# Reviewing a nanobody interface with a HicB-like antitoxin

This site asks a binder to cover nonpolar surface while accommodating the charged side chains and backbone groups around it, which give up water when buried. The target is a HicB-like antitoxin domain-containing protein from Bacillota, and the site spans helices, strands and loops, with acidic residues scattered among hydrophobic ones. The binder is a nanobody of 119 residues.

Target sequence: MSKKDLEYYLNLKYPFIVRPLTEEEGGGFAVEFPDLPFCIGTGDTIEEAIEDAQKAKNAWLEVSYEDGDEIPEPGSSKKAVKIPGDLYRAMENRAKREGKTVDEYVEEILKKVV

Starting binder sequence: EVQLVESGGGVVQPGGSLRLSCAASGFAFELFVMSWVRQAPGKGPEWVSSIYPAIGITLYADSVKGRFTISRDNSKNTLYLQMNSLRPEDTALYYCAKEKGGSGEYDYSSQGTLVTVSS

Predicted structure:
């Protein structure tokens, strides 16, 4: 039986998303990890924001590990499937008729059948 | 315009408790690390505690661990510090600060509220 320790998670390669912040948000940049909820770094430059995000990630993992929480691994948050364009368009049209985004419509349907 | 307005300071006996609040505006509060800092008479600023955007991630100076609890309510843009088992050496001007990401420096801080612990 292998045990995943803290170092295992610290060495995983979590993808991140960089976005600029509006002046109303505080300016600069934010870096977020899609697989780690609310794990955010910020900075005046992209480099600073990434540096801060790496510190936030390490703290996030350390606290979650110490608390015994289930730690998501890279790629665990959402999955993509390939859908023929005509089927996607049909779902898009159906969602619009119901006043929903495609994501809302698809989630609603899938919950009914799984 | 960034504003940080703190409240809750006062005079308390040793062993007592106080709860500080810091109301924030002018930035996306939920995106930033927030900190409490204190400055005792005749001394430099001392970091007390920080809270990350993820609610369960908190850090404390060794001198306050187990006695102080930092928390935040992102729906109210408010930062809190619950101070229990207060000691005379906790006497200081306490202020909240917004961290400048990546640097460990503060780009905005409040004016401060005085906490006095004495008999």
């Amino acid at each position: 039986m292998s045990k995943k320790d803290l170092e295992y998670y610290l060495n995983l390669k979590y993808p991140f998303i960089v976005r600029p912040l509006t002046e109303e948000e505080g300016g600069g940049f934010a870096v977020e990890f899609p697989d780690l909820p609310f794990c955010i770094g910020t900075g005046d430059t992209i480099e600073e924001a990434i540096e801060d995000a790496q510190k936030a990630k390490n703290a996030w993992l350390e606290v979650s590990y110490e608390d015994g929480d289930e730690i998501p691994e890279p790629g665990s948050s959402k999955k993509a499937v390939k859908i023929p364009g005509d089927l996607y368009r049909a779902m898009e049209n159906r969602a619009k008729r119901e006043g929903k985004t495609v994501d809302e419509y698809v989630e609603e349907i899938l919950k009914k059948v799984v | 315009e960034v504003q940080l307005v703190e409240s809750g300071g006062g005079v308390v006996q040793p062993g007592g408790s106080l709860r500080l609040s810091c109301a924030a505006s002018g930035f996306a509060f939920e995106l930033f690390v927030m900190s409490w800092v204190r400055q005792a008479p005749g001394k430099g600023p001392e970091w007390v505690s920080s809270i990350y955007p993820a609610i369960g991630i908190t850090l404390y100076a060794d001198s306050v661990k187990g006695r102080f609890t930092i928390s935040r309510d992102n729906s109210k843009n408010t930062l809190y510090l619950q101070m229990n088992s207060l000691r005379p050496e906790d006497t200081a001007l306490y202020y909240c600060a917004k961290e400048k990401g990546g640097s460990g420096e503060y780009d905005y801080s409040s004016q401060g509220t005085l906490v006095t612990v004495s008999s």

All structures and binding effects here are computed predictions, and none is an experimental finding. Numbering is sequential along each chain and follows no antibody scheme.

Initially, binder A28, A54 and G102 form backbone-to-backbone hydrogen bonds with target E25, F38 and T42, respectively, and binder K100 forms a salt bridge with target D44. Binder L31, F32 and P53 rest against target L21, T42 and I40, respectively. Along one target helix, binder Y52 covers A56 and A59, while binder I57 meets A59, W60 and V63. Each variant is made from, and compared with, the best binder so far, called the parent sequence.

## 1. Positions 28 and 54

Changing A to T at position 28 and A to S at position 54 seems to hurt predicted binding. The alanines bond through their backbones to target E25 and F38, whereas the variant cannot be placed reliably on the target. Both mutations add a hydroxyl near a backbone contact, but their effects cannot be separated. Neither is kept.

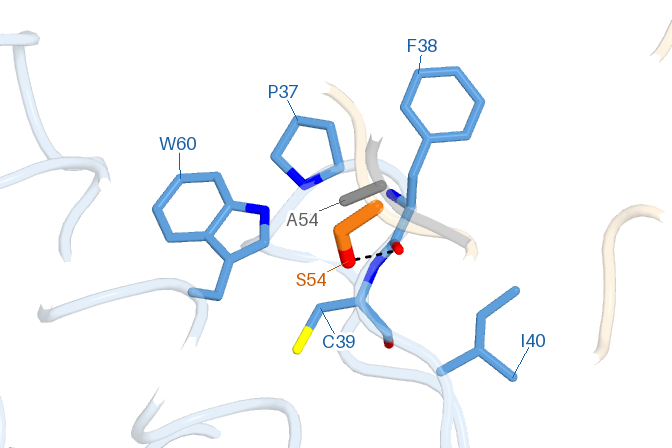
A to S at position 54, with the old side chain gray, the new one orange, and target residues including F38, I40 and W60 blue. Dashes in these pictures mark polar contacts in a single prediction; the text follows the consensus of the predictions, so the two can differ.

## 2. Positions 31 and 102

In the computational screen, L to Y at position 31 with G to S at position 102 is predicted to weaken binding. In the parent sequence, L31 touches target L21 and G102 bonds to the backbone of target T42. The variant has no dependable bound structure, so either the added bulk or the loss of glycine's flexibility could be responsible. The pair is dropped.

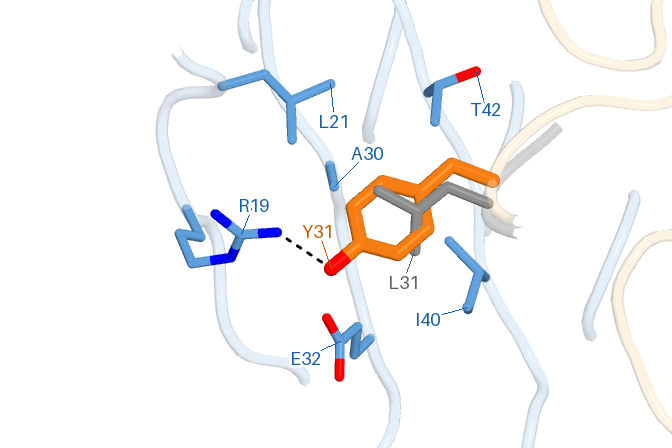
L to Y at position 31, with target R19, L21, I40 and T42.

## 3. Position 31

In this model, L to S at position 31 appears to leave the binder worse at binding the target. Serine is small and polar, and probably cannot replace leucine's hydrophobic contact with target L21, although the variant's placement is too uncertain to show this. Leucine stays.

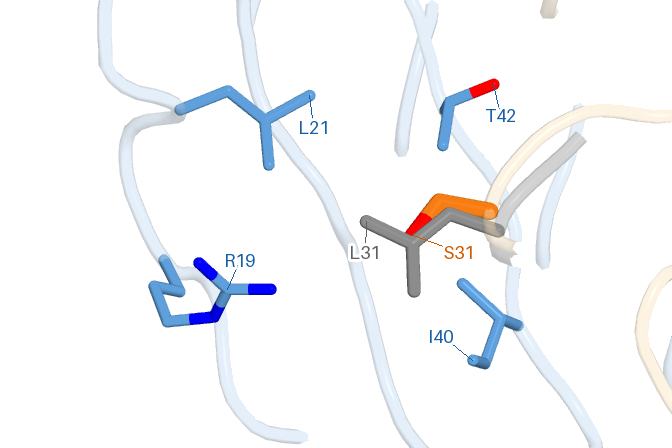
L to S at position 31, with target R19, L21, I40 and T42.

## 4. Position 31

Under L to Y at position 31 alone, predicted affinity moves downward. No trustworthy arrangement shows what becomes of the contact with target L21. Tyrosine is therefore unfavorable even without the mutation at position 102. Taken with serine, this suggests a preference for a medium-sized nonpolar side chain, and the parent sequence stands.

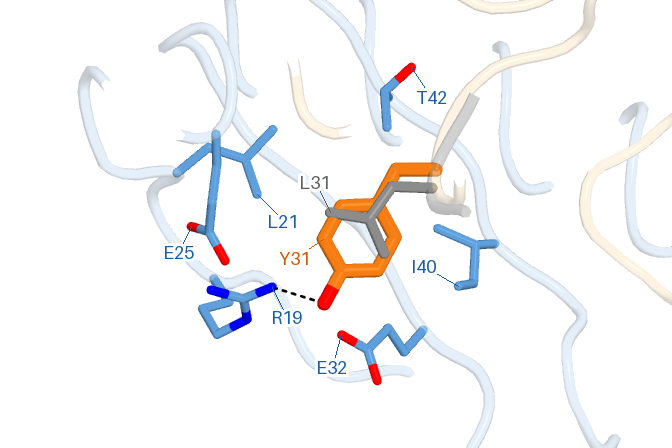
L to Y at position 31, with target R19, L21, E25 and I40.

## 5. Position 56

Consider G to H at position 56, which improves predicted binding by a large margin. Glycine only grazes target V63, whereas histidine reaches target S64 and forms a hydrogen bond. Its ring can donate or accept such a bond, and the gain plausibly comes from engaging a part of the helix that glycine cannot reach. This variant becomes the parent sequence.

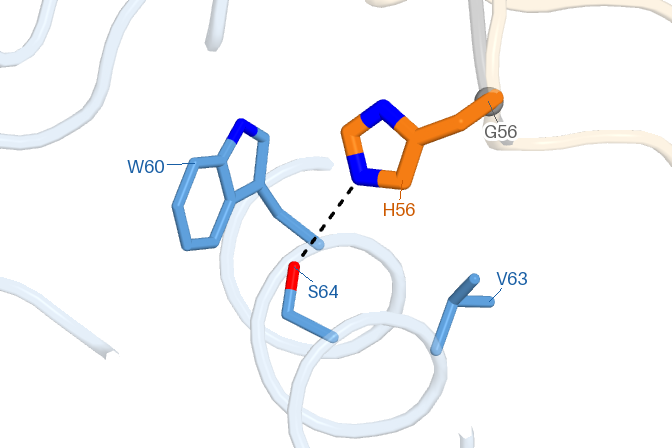
G to H at position 56, with target W60, V63 and S64.

## 6. Positions 26 and 31

Combining G to F at position 26 with L to F at position 31 seems to hurt predicted binding badly. Position 26 only brushes target E24, before and after. Binder F31 keeps the contact with target L21 and adds R19, A30 and I40. This wider packing does not explain the loss, and neither mutation can be blamed alone. Both are discarded.

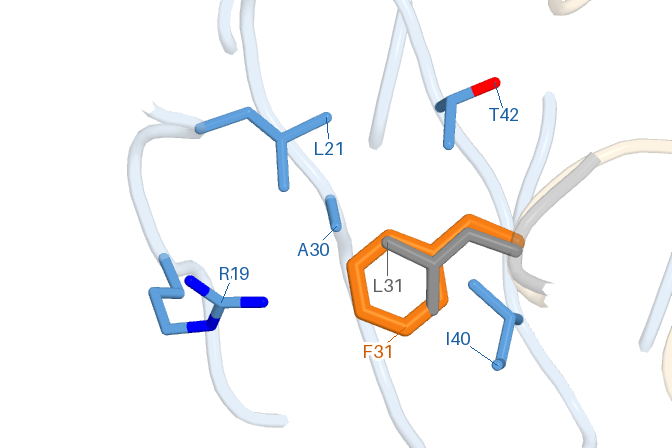
L to F at position 31, with target R19, L21, A30 and I40.

## 7. Position 31

Screened with binder H56 now present, L to Y at position 31 is predicted to weaken binding. Where leucine meets target L21, tyrosine lies against R19, L21, A30 and I40 and hydrogen bonds to R19. Fitting the ring may carry a cost that these contacts do not reveal, so touching more of the target is no guarantee of improvement. Leucine is retained.

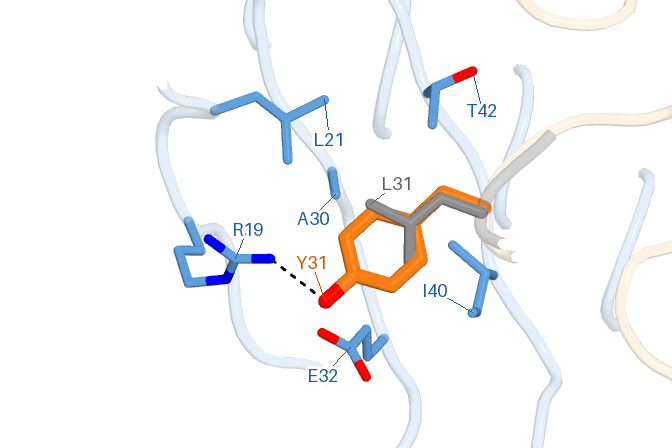
L to Y at position 31, with target R19, L21, A30 and I40.

## 8. Position 101

In this model, G to Q at position 101 appears to make the nanobody a poorer binder. Glycine skims target T42, G43 and D52, while glutamine settles against target D52. One possible cost is the flexibility that helps neighboring binder G102 form its backbone bond, though the contacts do not establish this. Glycine stays.

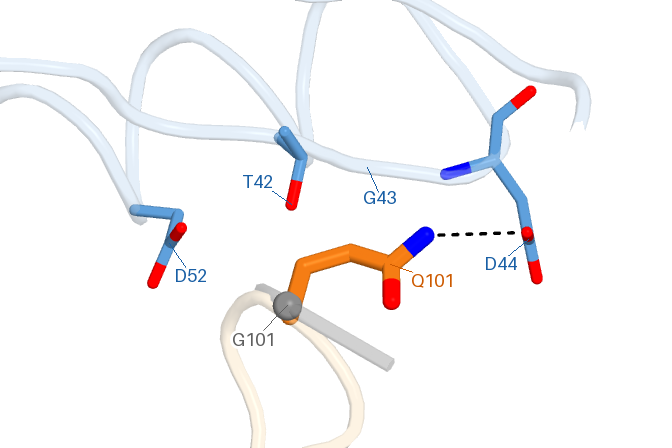
G to Q at position 101, with target T42, G43, D44 and D52.

## 9. Position 100

Under K to R at position 100, computed affinity hardly moves. Lysine both lies against target D44 and forms a salt bridge with it, and arginine preserves the bridge without the packing. Positive charge seems to matter more here than the shape that carries it. The parent sequence keeps lysine.

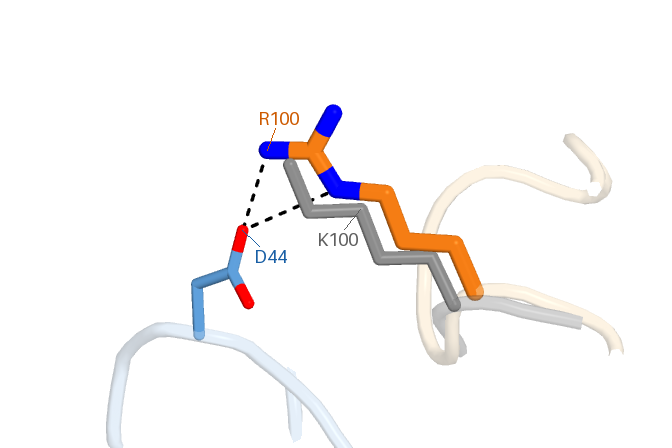
K to R at position 100, with target D44.

## 10. Position 52

Consider Y to V at position 52, which tends to worsen modelled binding. Tyrosine covers target A56 and A59, but valine makes no lasting contact, probably because it is too short. Binder I57 also loses target A59, while binder L31 gains target I40, so the effects extend beyond the mutated residue. The variant is set aside.

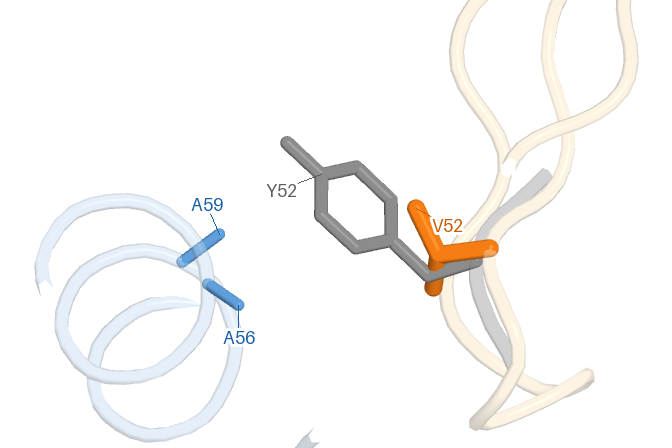
Y to V at position 52, with target A56 and A59.

## 11. Position 57

The mutation I to L at position 57 seems to hurt predicted binding. Both isomers contact target A59, W60 and V63, so the contacts leave the difference unexplained. Isoleucine branches closer to the backbone and may fit the helix surface better. It remains in the parent sequence.

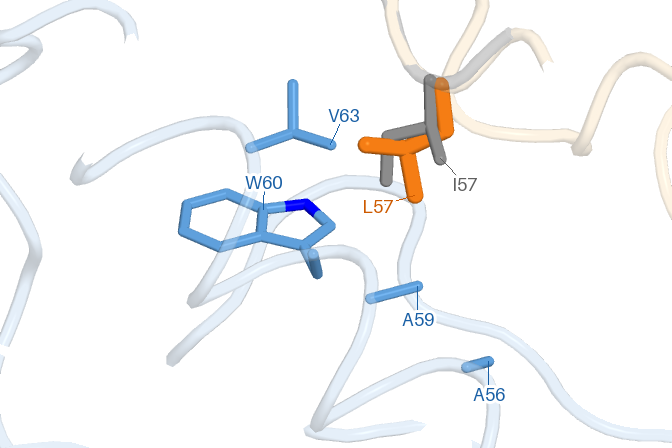
I to L at position 57, with target A59, W60 and V63.

## 12. Positions 31 and 57

In the screen, L to E at position 31 with I to W at position 57 is predicted to weaken binding greatly. The original residues meet target L21 and the A59, W60 and V63 patch, respectively, but the variant finds no convincing position on the target. A charge at a hydrophobic contact and an oversized ring are both plausible causes. Neither mutation is carried forward.

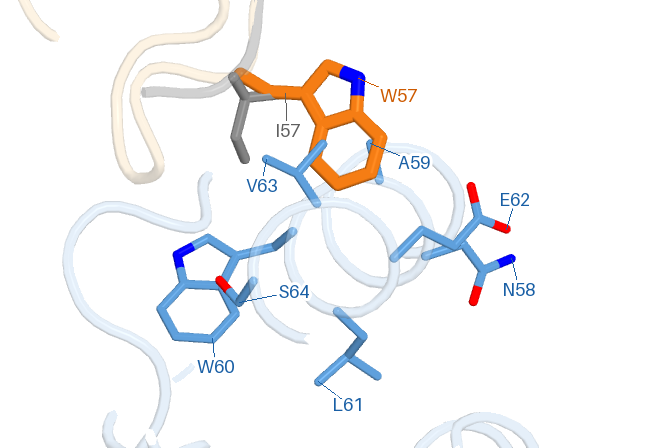
I to W at position 57, with the variant overlaid on the parent's pose beside target A59, W60 and V63.

## 13. Positions 28 and 52

In this model, A to T at position 28 with Y to R at position 52 appears to leave the binder better at binding the target. Threonine keeps alanine's backbone bond and packing with target E25. Arginine gives up tyrosine's packing on target A59 but retains A56, adding a hydrogen bond to the backbone of target I40 and a salt bridge with target D52. Elsewhere, binder F32 gains target G26 and binder H56 gains target V63.

Arginine's nonpolar stem and charged tip seem well suited to this mixed surface, but the improvement belongs to the pair. Both mutations enter the parent sequence.

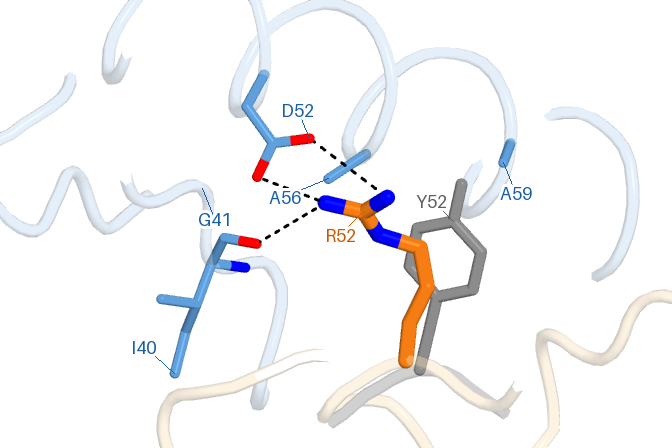
Y to R at position 52, with target I40, D52, A56 and A59.

## 14. Positions 52 and 54

Under R to K at position 52 and A to W at position 54, expected affinity falls steeply. Arginine engages target I40, D52 and A56, and alanine sits against target F38 with a backbone bond. The variant's bound geometry is unresolved. Lysine may miss arginine's partners or tryptophan may crowd the backbone contact, and the pair is rejected.

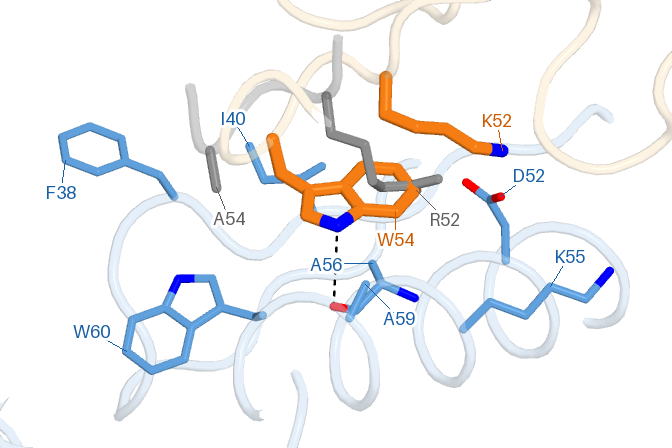
A to W at position 54 and R to K at position 52, with target F38, I40, D52 and W60.

## 15. Position 28

Consider T to L at position 28, which leaves predicted binding about the same. Leucine preserves both the packing and the backbone bond with target E25. A bond between backbones requires no particular side chain, which probably explains the tolerance. Threonine stays.

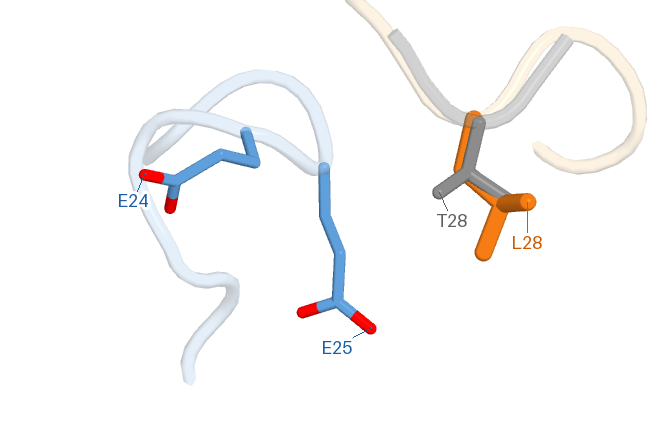
T to L at position 28, with target E24 and E25.

## 16. Position 27

Changing F to K at position 27 seems to hurt predicted binding severely. Phenylalanine has only glancing contact with target E24, E25 and G26, and lysine finds no stable partner despite the nearby acids. Binder T28 also loses its backbone bond to target E25, while binder L31 and F32 lose target L21 and G26, respectively. F27 may therefore support the shape of its own loop, and it is kept.

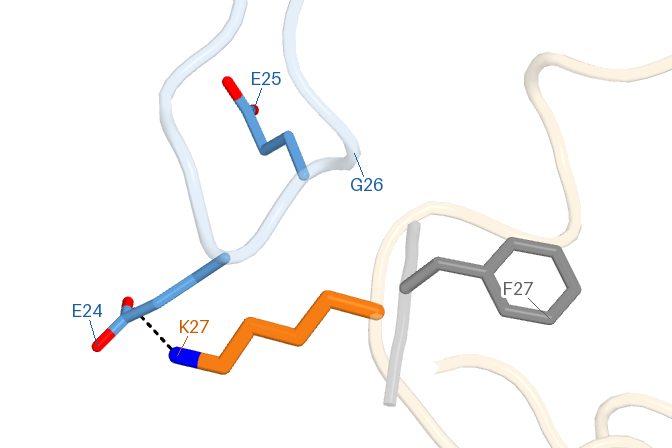
F to K at position 27, with target E24, E25 and G26.

## 17. Position 52

Screened alone, R to K at position 52 is predicted to weaken binding sharply. The hydrogen bond to target I40, the salt bridge with target D52 and the packing on target A56 give way to a faint touch on A59. Charge alone appears insufficient, probably because lysine lacks arginine's reach and its flat array of hydrogen bond donors. Arginine stays.

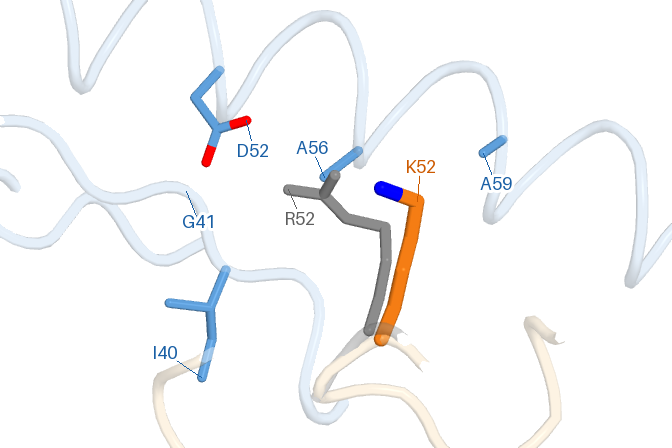
R to K at position 52, with target I40, D52, A56 and A59.

## What the predictions favor

The best design carries A to T at position 28, Y to R at position 52 and G to H at position 56. It is predicted to bind far better than the starting sequence, with moderate confidence in the modelled interface.

Final binder sequence: EVQLVESGGGVVQPGGSLRLSCAASGFTFELFVMSWVRQAPGKGPEWVSSIRPAIHITLYADSVKGRFTISRDNSKNTLYLQMNSLRPEDTALYYCAKEKGGSGEYDYSSQGTLVTVSS

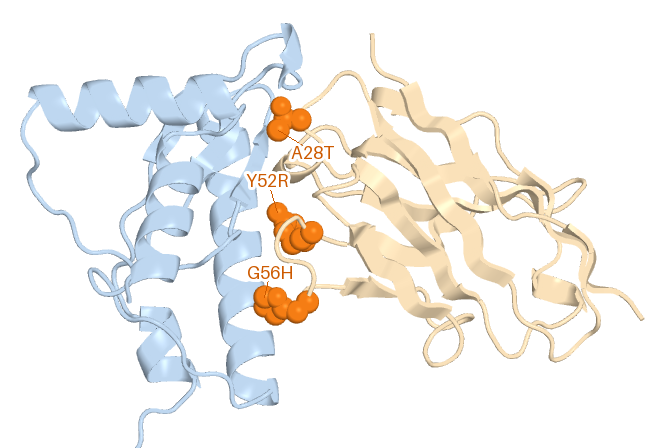
The whole final complex, with the target pale blue, the binder pale orange, and side chains that differ from the start as orange spheres.

Along the target helix, the predictions favor arginine at binder position 52, where it links target D52 with the I40 backbone and lies over A56. They favor histidine over glycine at position 56, and isoleucine over leucine at position 57. In the final model, binder I57 meets target A59 and W60, and binder H56 rests on target W60 and V63 without the earlier S64 bond, so its value may lie partly in ring packing.

Backbone bonds from binder positions 28, 54 and 102 to target E25, F38 and T42 persist from start to finish. Position 28 accepts threonine or leucine. Binder A54 and G102 are prudent to keep, although their replacements appear only in paired mutations. Position 100 pairs with target D44 as either lysine or arginine. Position 31 favors leucine against target L21 and I40, while binder F32 and P53 supply packing that no variant tests.

The predictions argue against serine or tyrosine at position 31, valine or lysine at position 52, glutamine at position 101 and lysine at position 27. Overall, they favor well-fitted nonpolar side chains, positive charge placed where it can reach an acidic partner, and keeping residues such as binder F27 and G101, which scarcely meet the target but may shape the loops that do.